Side-chain swaps in a minibinder against Synechocystis peroxiredoxin sll0755

The target was sll0755, a putative peroxiredoxin from Synechocystis sp. Its site consisted mostly of loops, plus a short stretch of helix, and mixed hydrophobic, polar and charged residues.

Target sequence: MTEVLRVGQPAPDFTATAIVDQSFQTVKLSTYRGKYLVLFFYPLDFTFVCPTEIIAFSDRHSEFTALDTEVVGISVDSEFSHLAWIQTERKMGGIGNINYPLVSDLKKEISQAYNVLEPDAGIALRGLFIIDREGILQYATVNNLSFGRSVDETLRVLKAIRHVQSHPNEVCPVDWQEGDKTMIPDPEKAKTYFETVAEP

Starting 89-residue minibinder: GKITFTLGGKKKTYPANDLVAIQKAIKEKYKSLSAADKAKLLNAKPDEALAVMEEVLGDDLEIDSSVNPGFVAHRLVNFAAEDALGELR

Folding the sequences together gives this model.
Amino acid sequence: MTEVLRVGQPAPDFTATAIVDQSFQTVKLSTYRGKYLVLFFYPLDFTFVCPTEIIAFSDRHSEFTALDTEVVGISVDSEFSHLAWIQTERKMGGIGNINYPLVSDLKKEISQAYNVLEPDAGIALRGLFIIDREGILQYATVNNLSFGRSVDETLRVLKAIRHVQSHPNEVCPVDWQEGDKTMIPDPEKAKTYFETVAEP
Amino acid sequence: GKITFTLGGKKKTYPANDLVAIQKAIKEKYKSLSAADKAKLLNAKPDEALAVMEEVLGDDLEIDSSVNPGFVAHRLVNFAAEDALGELR
Repeated sequence: MTEVLRVGQPAPDFTATAIVDQSFQTVKLSTYRGKYLVLFFYPLDFTFVCPTEIIAFSDRHSEFTALDTEVVGISVDSEFSHLAWIQTERKMGGIGNINYPLVSDLKKEISQAYNVLEPDAGIALRGLFIIDREGILQYATVNNLSFGRSVDETLRVLKAIRHVQSHPNEVCPVDWQEGDKTMIPDPEKAKTYFETVAEP
Repeated sequence: GKITFTLGGKKKTYPANDLVAIQKAIKEKYKSLSAADKAKLLNAKPDEALAVMEEVLGDDLEIDSSVNPGFVAHRLVNFAAEDALGELR
């Protein structure tokens, strides 16, 4: 039976080779149970938009670990391409060493399962997925090839997911930032929220 | 930046930011290589990719100085890896 990608359902599992700290390791999605996971796809190594995103997620990696969250990048490149890219300095068109794994989806099966495979070129669209501690997909975005994703928005959504999972009677309303008011989705109790945001 | 390939005796030029078109062009060029050249790409270590690309493509590739030649070199090596797995379409 073919697994369907859907927010609120288990994220598709996979086992694949990754580059981690200059060495090849096997990464299995289900080993991330117990932590949040940001899984993001990028089209190809040695390009222009991809390194800006990969570098930003690495430079800001501590903001994710502070939220008990792992980061994993993935493209259709081989693990050898990933290694060469990490071993290339940023000023020479590489990304340098990074703080999280880069997974090889050379067979394109993972990109297909996450519905981000561009079929003509066989490369991944810019999909980003947040998977919770129980392996349930909570957030999915897919950007076209020419524009990158936002680390700030990823963190904002991650914080909202964590908040509602620790406060099951609350919901995060529009443009919610950590520290903002939330709603209780009950007609009487929701009036408190609307009264505080209404402007006289 | 631009990348120009000689494919079947014809030059074709691609903008470096057209990832779909360039990926397809590199795949077509890879498929045109001899078995010996494909084997060189398959056996290339990560730090050999540029030199092997220059050897197997020669004058068939022109890259603007603003484009990282590793972009083409590692795509060729990736296609060799896909080919060895029987995944190249």

Every structure and binding outcome here was computed rather than measured. Each mutant was built from and compared with the reference, meaning the best design so far. Swaps always refer to the binder.

1. For binding the target, R75M+E82W was predicted to be detrimental. In binder helix 4, methionine still touched target L44 but lost arginine's salt bridge to D77 and hydrogen bond to the D45 backbone. Tryptophan traded the salt bridge with target K108 for packing against V76 and K108 and a hydrogen bond to the L106 backbone. The new contacts apparently did not repay the lost charge pairs.

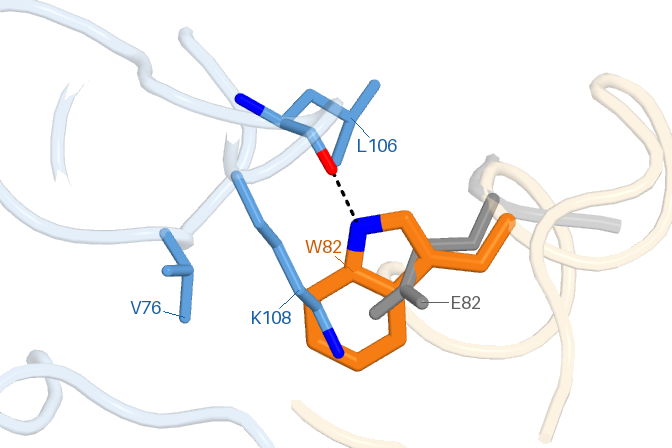
E82W beside target V76, L106 and K108, with the old side chain gray, the new one orange and target residues blue. Here and below, any dashes link polar atoms that lie close in one sampled model; some don't hold up in repeat predictions, and the text doesn't count them.

2. Taken together, G70Y+H74Q+R75V appeared binding-neutral in the prediction and was not kept. Along helix 4, tyrosine lay against target F46, which glycine had only grazed, and glutamine touched F46 and S81. Valine retained target L44 but none of arginine's polar contacts, so gains and losses may have cancelled.

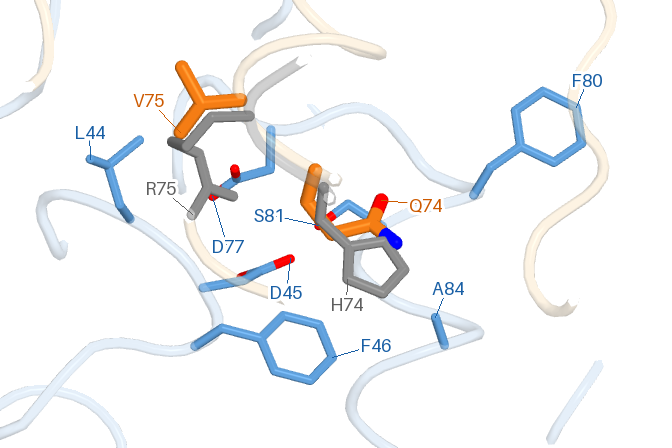
H74Q and R75V with target L44, D45, F46, D77 and S81.

3. K24R+P46M was classed as affinity-reducing in the model. In helix 1, arginine formed a salt bridge with target D120, while methionine in helix 3 added target S81 to proline's contact with F80. Those gains do not explain the decline, though binder N78 stopped packing against target D77, and binder L85 against target K107.

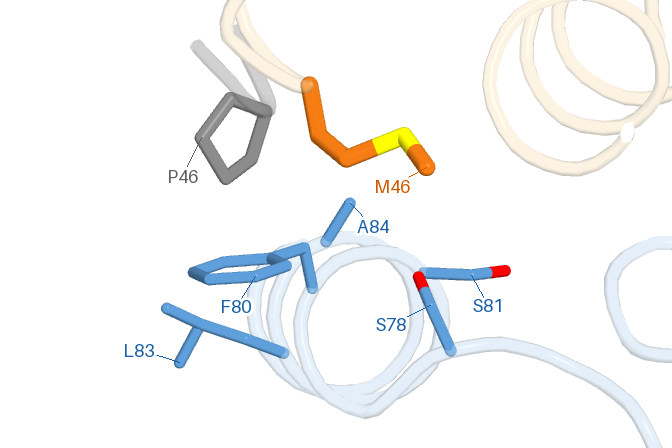
P46M near target S78, F80, S81, L83 and A84.

4. After R75Q+E87L, predicted affinity was on a par with the reference, which stayed in place. Glutamine still touched target L44 and replaced the D77 salt bridge with a hydrogen bond, suggesting that a neutral polar group could serve here. Leucine, in the binder's terminal loop, rested against target K107 as glutamate had.

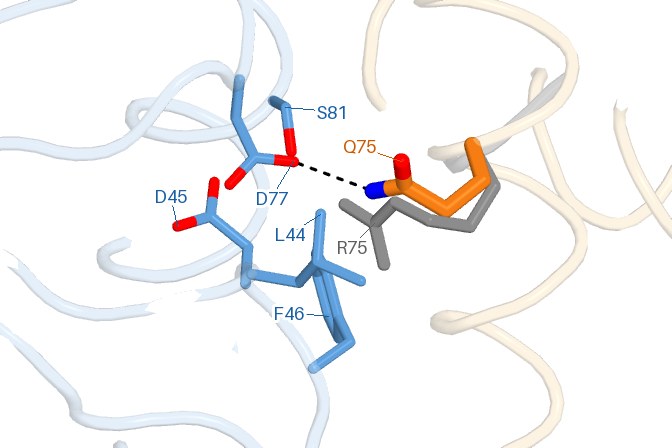
R75Q with target L44, D45, F46, D77 and S81.

5. With R75F+N78A, the binder was expected to hold the target far more loosely than the reference did. No reliable bound arrangement emerged, so new contacts could not be read. The swaps removed the side chains that had bonded to target D45, D77 and S78, a plausible cause that could not be assigned to either alone.

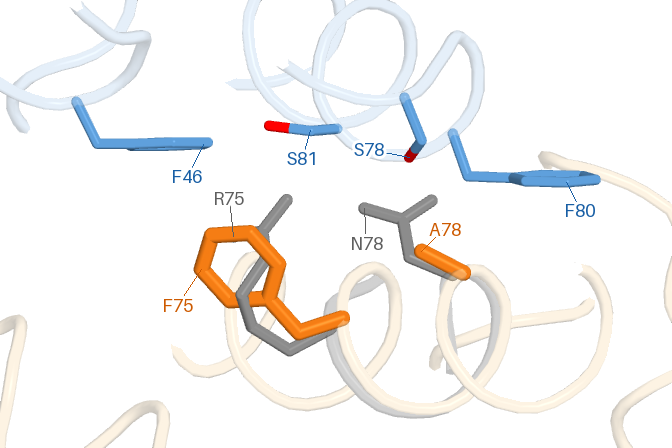
N78A and R75F, with the old binder laid onto the new pose, near target F46, S78, F80 and S81.

6. The binder was modified through H74Y+R75Y, and its computed affinity fell sharply. The model could not place it with confidence. Histidine had touched target F46 and arginine had paired with D77; adjacent tyrosines may have been too bulky for that space.

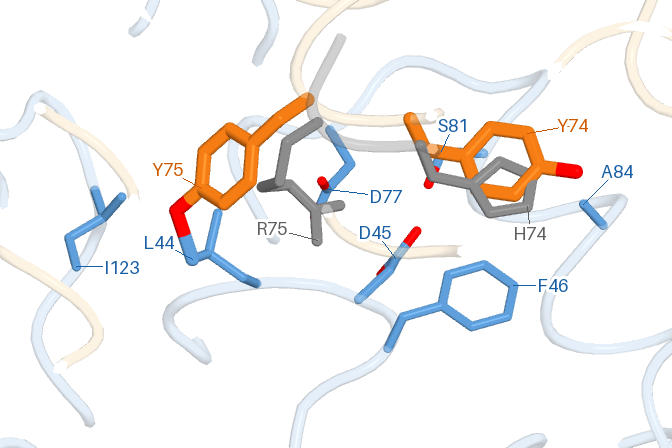
H74Y and R75Y with target L44, D45, F46, D77 and S81.

7. As far as binding went, G70A+R75Q was predicted to be beneficial, and it became the reference. Alanine's methyl group met target F46, while glutamine touched L44 and hydrogen-bonded to D77. Alanine also favors a helix more than glycine does. Since R75Q had appeared in a neutral mutant, G70A was the likelier contributor, although it was never tested alone.

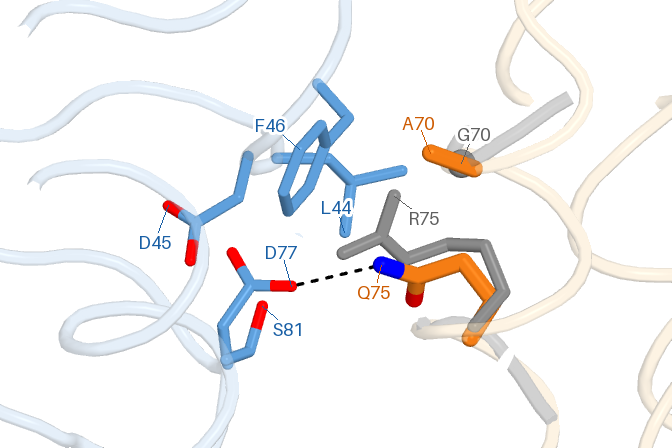
G70A and R75Q with target L44, D45, F46 and D77.

8. As a pair, Q23I+P46W appeared to strongly disfavor binding in the model. In helix 1, isoleucine kept target L44 and A121 but lost I123. Tryptophan stayed on target F80 and exchanged A84 for S81. Binder F71 and Q75 both came off target L44, suggesting that the new shapes disturbed the seating of helix 4.

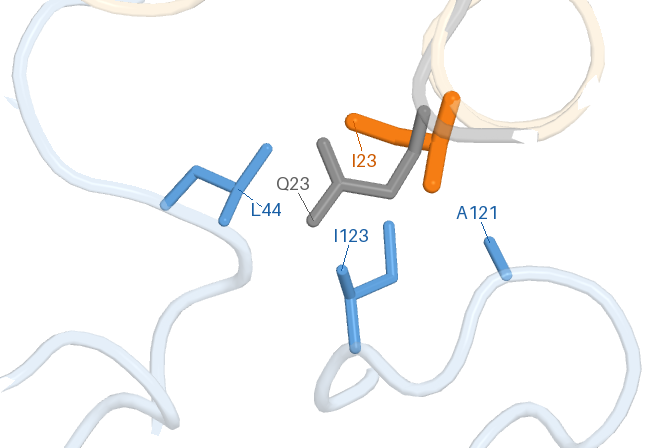
Q23I with target L44, A121 and I123.

9. The prediction for P15D+H74N was affinity-reducing. Binder position 15, in strand 2, had no lasting target contact before or after, and asparagine touched target F46 as histidine had. Binder L19 lost target T47 while binder K24 gained A121, so the contacts offered no clear explanation.

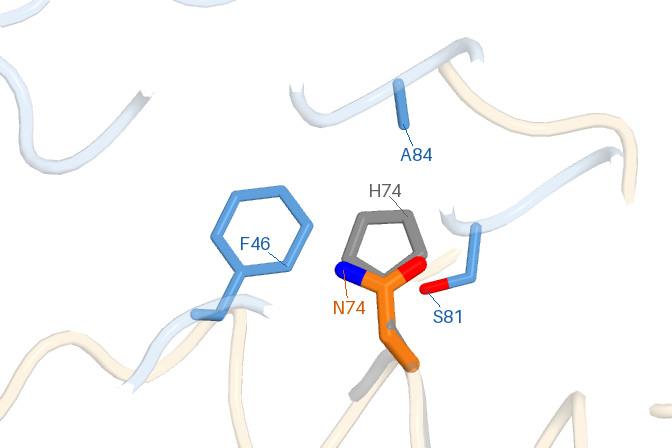
H74N with target F46, S81 and A84.

10. After T6I+N78D+E87L, the binder showed a slight predicted gain in affinity and became the reference. Isoleucine in strand 1 made no consistent target contact, and leucine stayed against target K107. Aspartate kept the hydrogen bonds to the side chain and backbone of target S78 and packed against S78 and L106. It also sat near the like charge of target D77, which may have limited the gain.

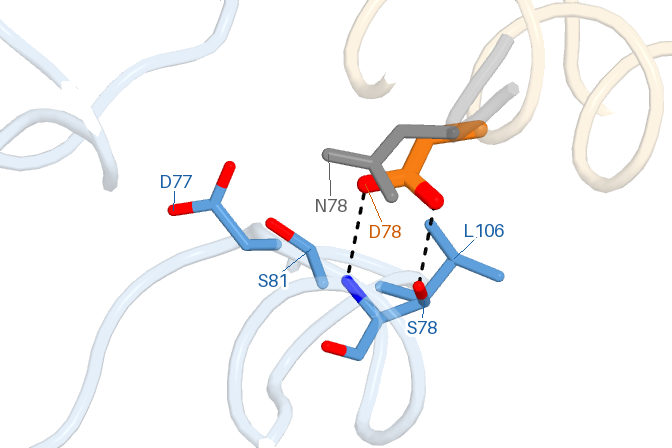
N78D with target D77, S78, S81 and L106.

11. With F71T+D78A, the modelled hold on the target was far looser than the reference's. The phenylalanine in helix 4 had nestled among target L44, F46 and T47; threonine offered only a hydrogen bond to the F46 backbone. Alanine gave up the bonds to target S78 and merely brushed L106. Losing hydrophobic burial and polar anchoring together probably explained the size of the drop.

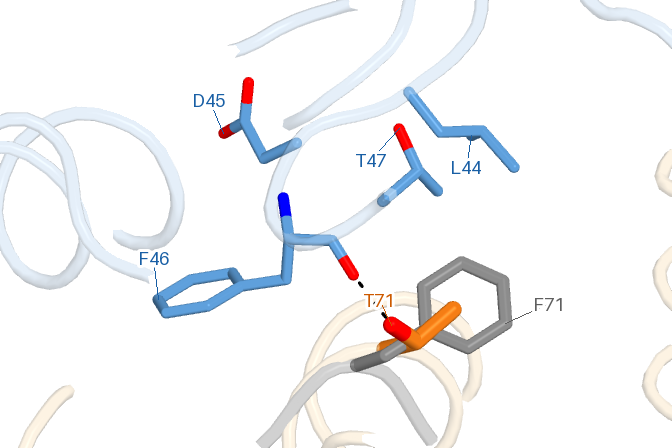
F71T with target L44, D45, F46 and T47.

12. The binder received V20I+H74N, and its predicted affinity fell. In helix 1, isoleucine kept target E118 and A121 and also reached L145. Asparagine kept target S81 but lost F46 and A84. Both mutants carrying H74N had fared worse, hinting that asparagine was too small here, though neither isolated it.

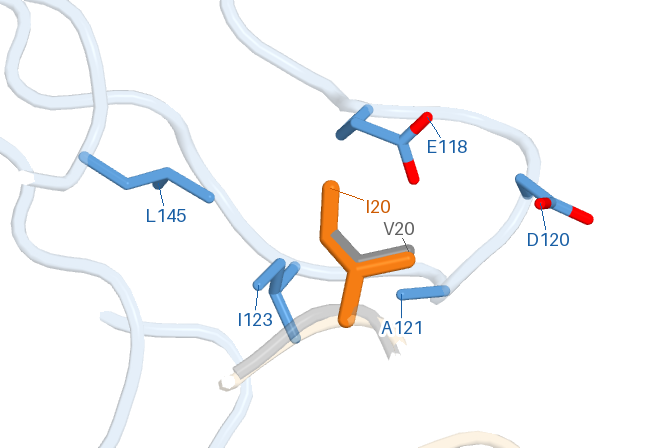
V20I with target E118, D120, A121, I123 and L145.

13. For binding, L19P+E82K was computed to be highly detrimental. Proline kept target T47 but lost P43, and it may have distorted helix 1, since binder V20 and Q23 also shed contacts. Lysine replaced the salt bridge to target K108 with a close pairing of positive charges, which was probably repulsive.

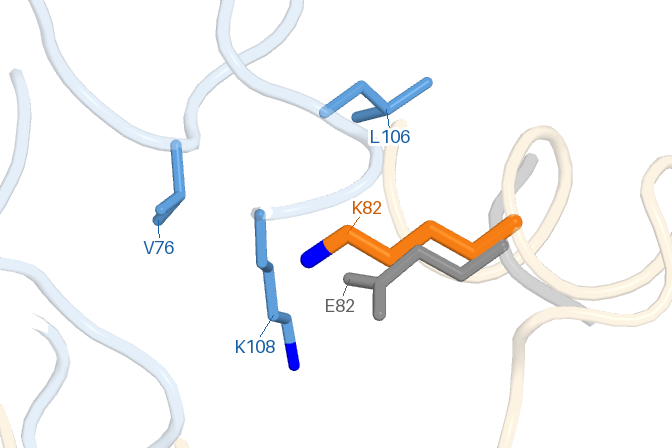
E82K with target V76, L106 and K108.

14. Taken together, Q75I+D78L+L87D appeared to heavily disfavor binding in the prediction. No trustworthy complex was obtained. Hydrophobic side chains in helix 4 could not have supplied the former hydrogen bonds to target D77 and S78, and any attraction between the new aspartate and target K107 was apparently insufficient.

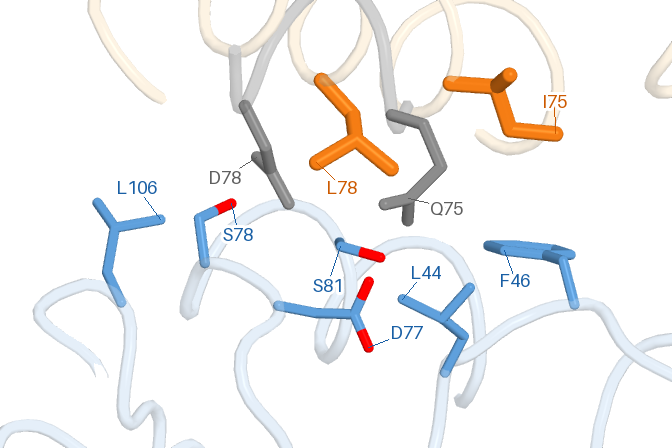
Q75I and D78L with target L44, D77, S78 and L106.

15. Q23F+H74I+L85V was modelled as strongly affinity-reducing. The binder's placement was again uncertain, leaving the cause unresolved. Glutamine had fitted against target L44, A121 and I123, where a rigid ring might have clashed. Isoleucine and valine are beta-branched and might have strained helix 4, although the leucine being replaced had hardly reached the target.

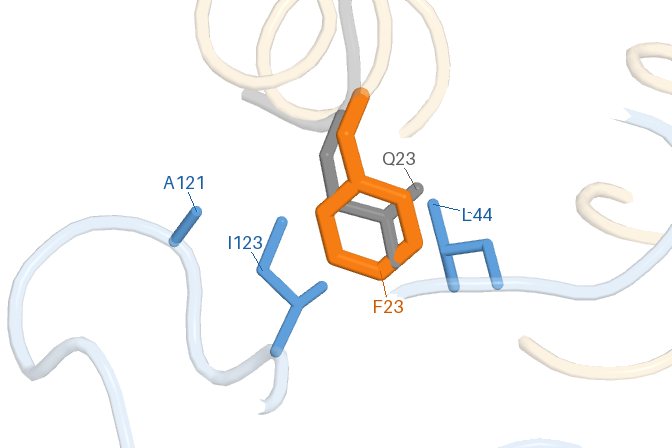
Q23F with target L44, A121 and I123.

16. After Q75R+V77A, the binder showed a slight gain in predicted affinity, and both swaps were kept. The restored arginine regained contact with target L44 and the salt bridge to D77, perhaps also easing repulsion from binder D78. Binder position 77, in helix 4, made no persistent target contact either way, but alanine could have helped by favoring the helix.

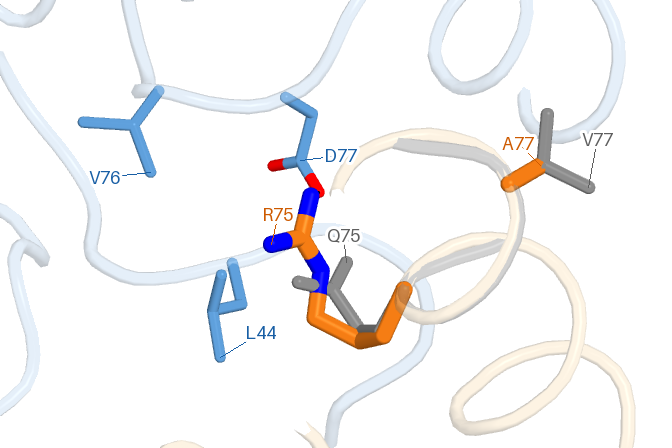
Q75R and V77A with target L44, V76 and D77.

That last mutant was the best overall, with far better predicted binding than the start. Its net changes were T6I+G70A+V77A+N78D+E87L, since position 75 had returned to arginine.

Final sequence: GKITFILGGKKKTYPANDLVAIQKAIKEKYKSLSAADKAKLLNAKPDEALAVMEEVLGDDLEIDSSVNPAFVAHRLADFAAEDALGLLR

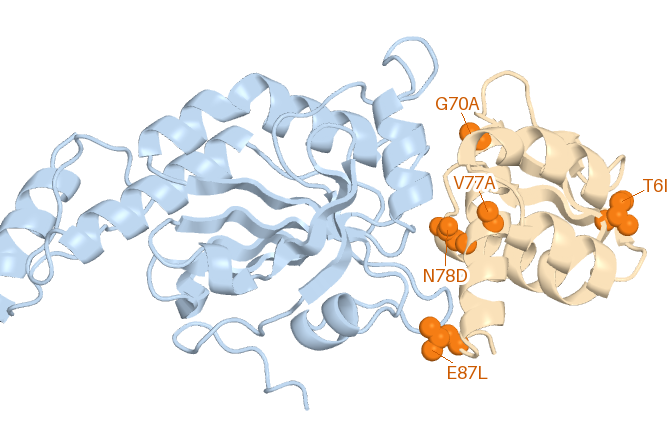
The final complex, with the target pale blue, the binder pale orange and side chains that differ from the start as orange spheres.

The predictions favored an interface carried by binder helix 4, with one part packed against the target's hydrophobic loop. Binder A70 and H74 lay against target F46, and the ring of binder F71 met L44, F46 and T47. The other part was polar: arginine or glutamine at binder 75 for target D77, aspartate or asparagine at 78 for target S78, and glutamate at 82 for target K108. Around these, the favored design retained binder L19 against target P43 and T47, binder Q23 against A121 and I123, and the compact binder P46 against F80.

Because swaps always came in groups, the warnings are inferences. The predictions disfavored mutants with aromatics at binder 75, nonpolar residues at 78, threonine at 71, asparagine at 74, lysine or tryptophan at 82, proline at 19, or larger hydrophobic groups at 23 and 46. Valine at 75 was tolerated alongside added packing on target F46, but the best modelled binding came from covering that hydrophobic patch while keeping the neighboring hydrogen bonds and salt bridges.